The target is the N(2)-fixation sustaining protein CowN from Azospirillum sp.

Target sequence: MDSFDAPDRYVSFKGIDCEGNSRRIIDRLHMHIDDPAKTNAFWERFRAKLAIAEDPLKRQADGLCLLCANIYYIADLFEEHDDEDGLAMLRQLEDECC

Starting antibody Fv, numbered sequentially along each chain: VH: EVQLVESGGGLVQPGGSLRLSCAASGFILKLRVMNWVRQAPGKGLEWVGQISRLQKIITTHYAESVKGRFTISRDDSKNSLYLQMNSLKTEDTAVYYCARLTMTEKSLDYWGQGTTVTVSS VL: DIVMTQTPLSLSVTPGQPASISCKSSQSLVDEYGEVYLNWVLQKPGQSPQRLIYEVSKRSSGVPDRFSGSGSGTDFTLKISRVEAEDVGVYYCMQYYDLITFGQGTKLEIK

Predicted complex (target, then binder):
Amino acid sequence: MDSFDAPDRYVSFKGIDCEGNSRRIIDRLHMHIDDPAKTNAFWERFRAKLAIAEDPLKRQADGLCLLCANIYYIADLFEEHDDEDGLAMLRQLEDECC
Amino acid sequence: EVQLVESGGGLVQPGGSLRLSCAASGFILKLRVMNWVRQAPGKGLEWVGQISRLQKIITTHYAESVKGRFTISRDDSKNSLYLQMNSLKTEDTAVYYCARLTMTEKSLDYWGQGTTVTVSS
Amino acid sequence: DIVMTQTPLSLSVTPGQPASISCKSSQSLVDEYGEVYLNWVLQKPGQSPQRLIYEVSKRSSGVPDRFSGSGSGTDFTLKISRVEAEDVGVYYCMQYYDLITFGQGTKLEIK
């Protein structure tokens, strides 16, 4: 049985669902950055990385890792758009999964 | 409403120590990069240092003038930022501000009211 | 360290007249994606500093449109089209390209 650092962070333990938390945050990101009026050059580059992470055919980089590396940008985005639920989810993800 | 409130300033002799606090409200401190900036009497703004946390790694940076003497820390459970100042010099006399960095706007978007530190014999 | 040089260091302006403040950085503030890390900060008398302009030209909330920022690379300008009494204070440029440094400040006074 081998153990991988990145996959272990997706494994739920004691009610922590890092895969589900990541998915919910990614869905909320799309609600904001998929709107042409809300996006910018940084978010377009981020969307490209996110598309790679979401492609089942490419067995891509951990979506959780992408979120954890960009916590500050995501927090700024959610605050800018008054997404308090997104900020609460992001705080939980950072605390429990990153 | 985002607010930053500094406290802990006062009078201290050269060589002494002092700990400043910055209480944050209206945002989650651990999801932000935080800075200390100071202003000596009648002088301009001088950046002091920065603290961030990413993937459980705490990173701090300091201006050369304070490196080795000042330590930035935070207590995320209290939503508070700290500046431990050791081996104080008269040149450290200033109003000390905490300020929040926004990554997407590449700027310090909120500042506290400041707390005054006087280092004098 | 990136040195930020402001000119003039002091400016006395008749109300209703324009004002212009220059800020020059010792190196380019533009990253590989073309994003520029230059800001302007205002400190009114007896107050804490407050953000005025970010990303060269974007006004912070509540900043009147008589304030405008421009520039590229290493040369940046803050303009006030018609100075008002409430504009008195010290204006700092600030870079965030490599940590943070401020210009010396420009004190704006009313004649």

Every structure and change in binding described here is a computational prediction, not an experimental observation.

The first step pairs VH R53->N with VL Y33->W, and the result scores below the starting design. Asparagine keeps the backbone hydrogen bond to target Y72, but offers target E94 only a hydrogen bond where arginine forms a salt bridge. Tryptophan rests against target R45 as tyrosine does, while nearby VL E35 loses its salt bridge to that arginine. Lost charge pairing is a plausible cause, though neither edit can be blamed alone.

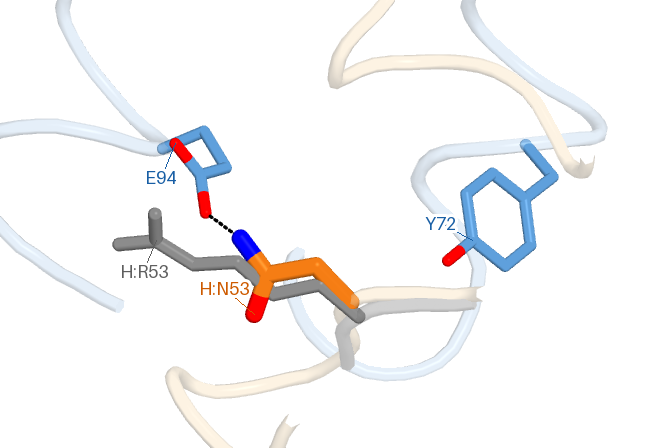
VH R53->N beside target Y72 and E94, with the old side chain in gray, the new one in orange and target residues in blue. Each close-up shows one of several predicted models, with close polar atoms joined by dashes; the discussion ignores those that don't recur across predictions.

With VH F27->K and VH K30->Y, computed binding goes down. Phenylalanine 27 only grazes target E79, whereas lysine packs against it and pairs with target E84. At position 30, tyrosine gives up the salt bridges to target E94 and D95, instead lying against target R91 and hydrogen bonding to its backbone. The new contacts may not make up for leaving that acidic pair.

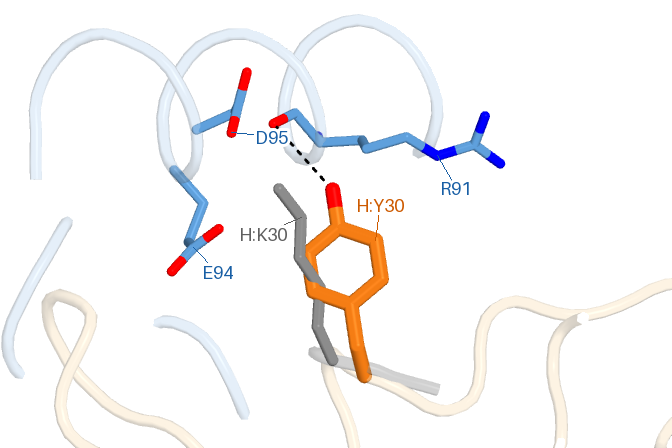
VH K30->Y with target R91, E94 and D95.

VH R53->K on its own ranks worse than the parent sequence, which is still the starting design. The positive charge and the backbone hydrogen bond to target Y72 survive, but the salt bridge to target E94 does not, and VH K56 loses its hydrogen bond to the backbone of that glutamate. Lysine is shorter than arginine and lacks its broad guanidinium group, so equal charge need not give equal contacts.

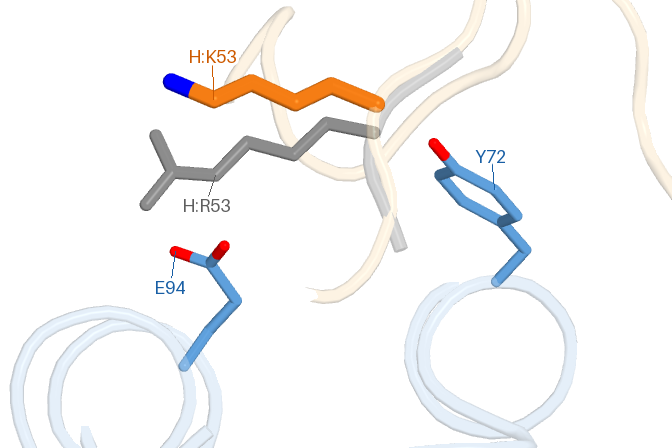
VH R53->K with target Y72 and E94.

The edit VL Y33->D is computed to be unfavorable. Aspartate stays against target R45 and adds a salt bridge to it, so the local contacts do not explain the result. Elsewhere, VH L31 loses contact with target I71 and VH K56 with target C98, which may offset the new charge pair.

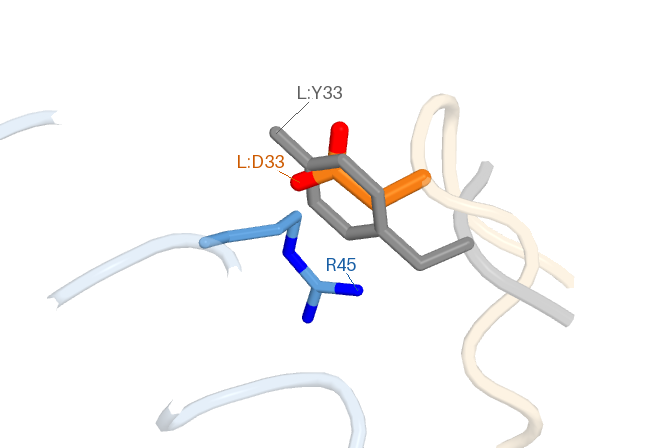
VL Y33->D with target R45.

A design carrying VH T104->K is less likely to bind, by the model. Lysine keeps the contact with target Y73 and the backbone hydrogen bond to target D76, and reaches target E80 for a salt bridge. However, threonine's packing against D76 disappears, and VH L54 and Q55 come away from target A69 and C68. An exposed salt bridge competes with water and may be worth less than this close fit.

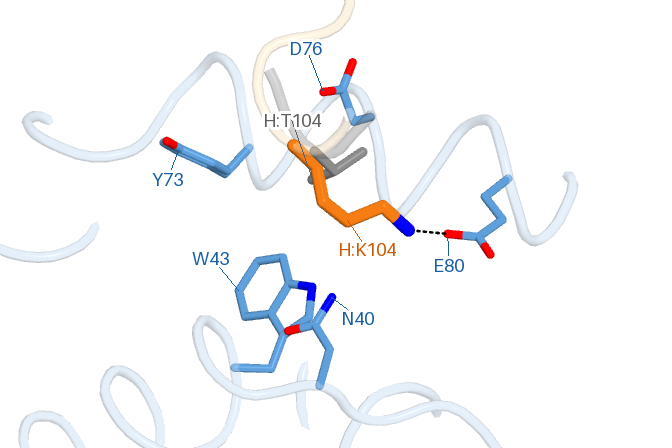
VH T104->K among target N40, W43, Y73, D76 and E80.

The next step combines VH R53->K with VH M103->K and scores above the parent sequence. Like methionine, lysine 103 lies against target Y72 and Y73 and makes a backbone hydrogen bond to target D76. Its methylene chain can cover aromatic rings while bringing positive charge near an acidic surface. Lysine 53 holds the salt bridge to target E94 this time, and VH T104 gains a further hydrogen bond to target D76. Because R53->K alone ranks worse, the gain appears to come from M103->K, either by itself or through the combination. Both edits are carried forward.

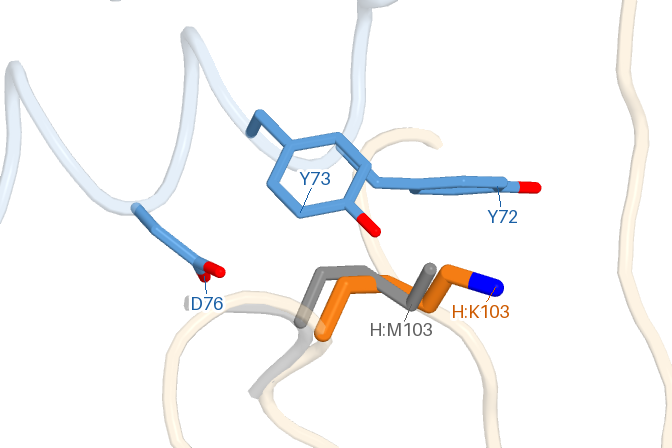
VH M103->K with target Y72, Y73 and D76.

VH L31->D ranks far worse than this new parent sequence. Leucine nestles against target L90, R91 and E94, whereas the aspartate variant cannot be placed reliably on the target, so its contacts are unknown. A likely reading is that the site needs a nonpolar side chain and tolerates poorly a negative charge next to E94.

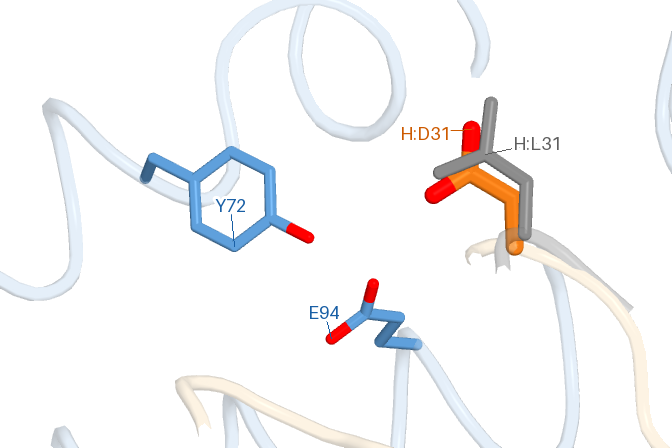
VH L31->D with target Y72 and E94, the old binder laid onto the new pose.

With VH K30->Q, computed binding goes up. Lysine forms salt bridges with target E94 and D95, but also lies against the positively charged target R91. Glutamine hydrogen bonds to each of these residues. Its neutral amide both donates and accepts hydrogen bonds, which probably suits a patch of mixed charge. Next door, VH L31 trades contact with target E94 for target A75. The edit joins the parent sequence.

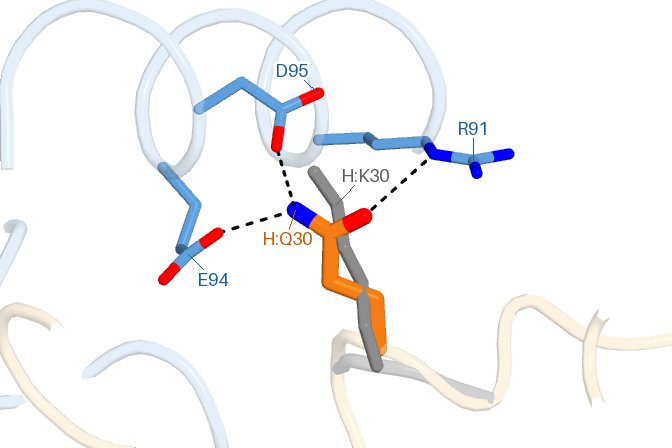
VH K30->Q with target R91, E94 and D95.

VH T102->H scores slightly above the parent sequence and is also kept. Histidine preserves threonine's hydrogen bond to target D76 and adds packing against the same residue. The small gain is consistent with a larger polar side chain fitting more closely around an existing partner.

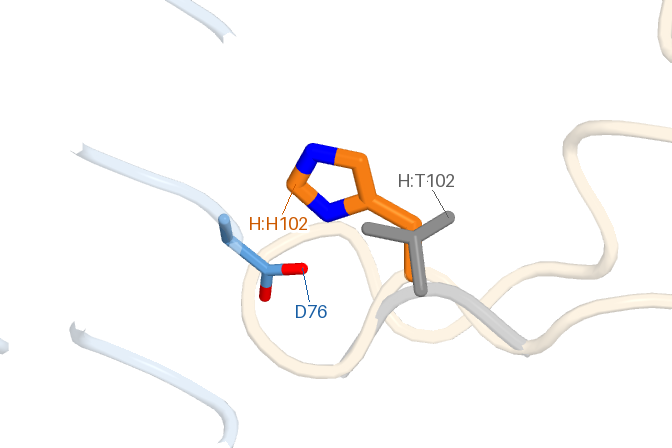
VH T102->H with target D76.

The reversal VH Q30->K is computed to be unfavorable. Salt bridges to target E94 and D95 return in place of glutamine's hydrogen bonds, but lysine's charge sits close to that of target R91. VH H102 also loses its hydrogen bond to target D76, and VL E35 its salt bridge to target R45. Glutamine is thus preferred with either threonine or histidine at VH 102, supporting the idea that repulsion by R91 offsets the charge pairing.

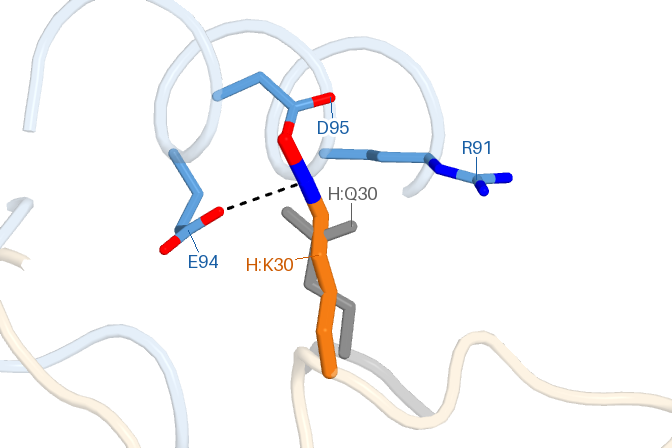
VH Q30->K with target R91, E94 and D95.

VH K56->G leaves computed binding about level. Lysine hydrogen bonds to the backbone of target E94 and D95 and touches target C98, while glycine makes a main-chain hydrogen bond with the backbone of C98. VH K53 picks up a salt bridge to target E94, which may compensate for the missing side chain. The parent sequence keeps K56.

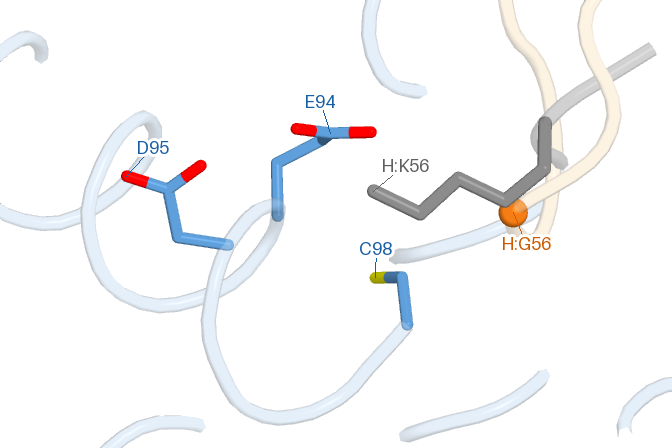
VH K56->G with target E94, D95 and C98.

After VH K53->G, the design scores below the parent sequence. The backbone hydrogen bond to target Y72 persists, but neighbors lose their hold: VH L54 on target Y72, VH Q55 on target C68, and VH K56 on the backbone of target E94. Glycine's flexibility may loosen this stretch of CDR-H2, and the edit also removes a positive charge near an acidic patch.

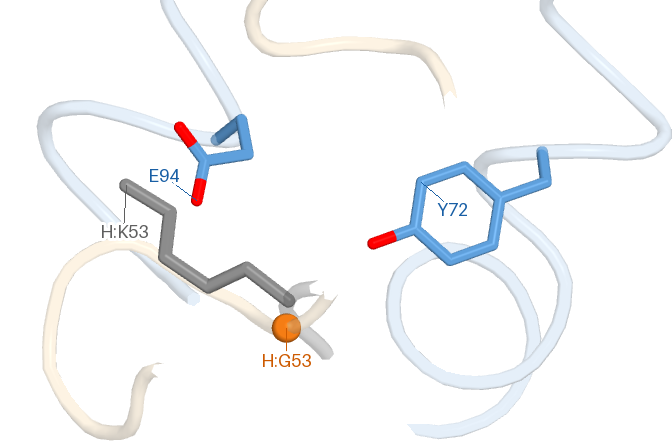
VH K53->G with target Y72 and E94.

VH L54->K ranks about the same as the parent sequence and is not adopted. Leucine lies against target I71 and Y72, whereas lysine touches target A69. VH K53 gains a salt bridge to target E94, while VH Q55 leaves target C68 and VH K56 loses its hydrogen bond to the E94 backbone. The gains and losses seem to cancel.

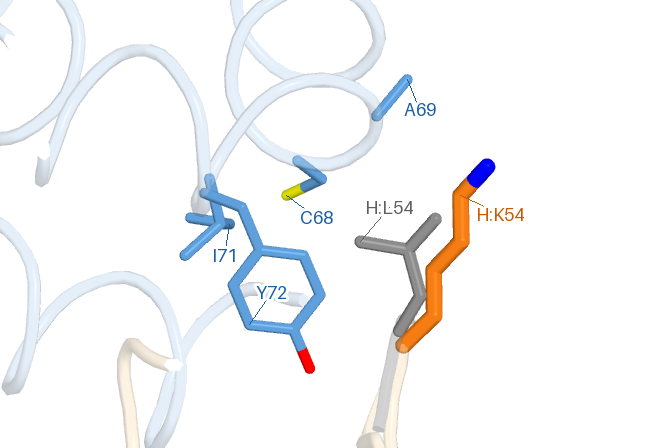
VH L54->K with target C68, A69, I71 and Y72.

Together, VH S52->L and VH K56->N make little difference to computed binding. Leucine contacts target Y72 as serine does. Asparagine stays against target C98 and hydrogen bonds to its backbone, replacing lysine's bonds to the backbone of target E94 and D95. This looks like an even exchange, although opposing effects of the two edits cannot be excluded. Neither is kept.

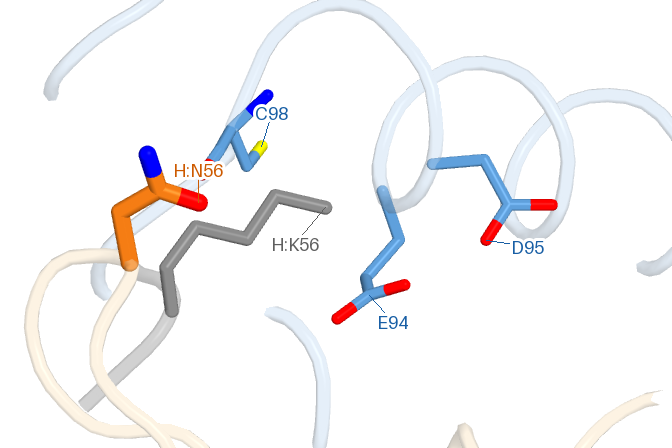
VH K56->N with target E94, D95 and C98.

The best design overall carries VH K30->Q, R53->K, T102->H and M103->K, with VL unchanged. It ranks far better than the starting design, and its interface is predicted with confidence.

Final sequence: VH: EVQLVESGGGLVQPGGSLRLSCAASGFILQLRVMNWVRQAPGKGLEWVGQISKLQKIITTHYAESVKGRFTISRDDSKNSLYLQMNSLKTEDTAVYYCARLHKTEKSLDYWGQGTTVTVSS VL: DIVMTQTPLSLSVTPGQPASISCKSSQSLVDEYGEVYLNWVLQKPGQSPQRLIYEVSKRSSGVPDRFSGSGSGTDFTLKISRVEAEDVGVYYCMQYYDLITFGQGTKLEIK

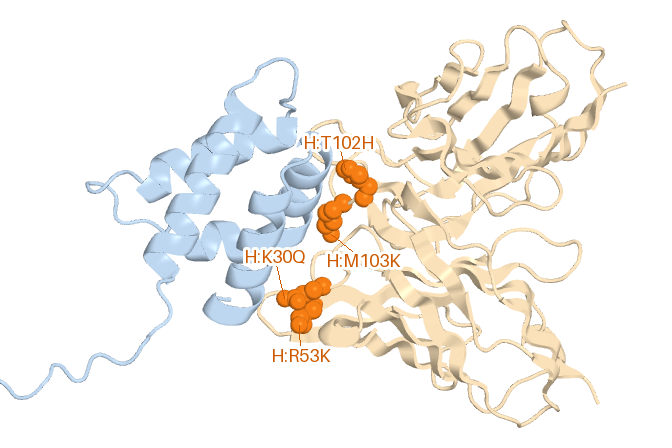
The whole final complex, with the target in pale blue, the binder in pale orange and side chains that differ from the start as orange spheres.

The predictions favor a binder that grips this largely helical face of CowN mainly through its VH loops. In CDR-H1, they favor nonpolar leucine at VH 31 against target A75, L90 and R91, and a neutral amide at VH 30, where target R91, E94 and D95 mix their charges. In CDR-H3, they favor a close, hydrogen-bonded fit around target D76, with threonine at VH 104 and, by a slight margin, histidine at VH 102. Lysine at VH 103 covers target Y72 and Y73, and is favored in combination with lysine at VH 53, a position where the neutral replacements tried accompany lower rankings.

VH R32 and R100 supply positive charge to the acidic patch at target D76 and E79, though no step tests their importance. VL Y33 and E35 meet target R45, with tyrosine preferred over aspartate at VL 33. VH 54 and 56, and perhaps 52, tolerate change.

Above all, the predictions argue against aspartate at VH 31. They also disfavor glycine at VH 53 and salt bridges that come at the cost of packing or sit beside a like charge.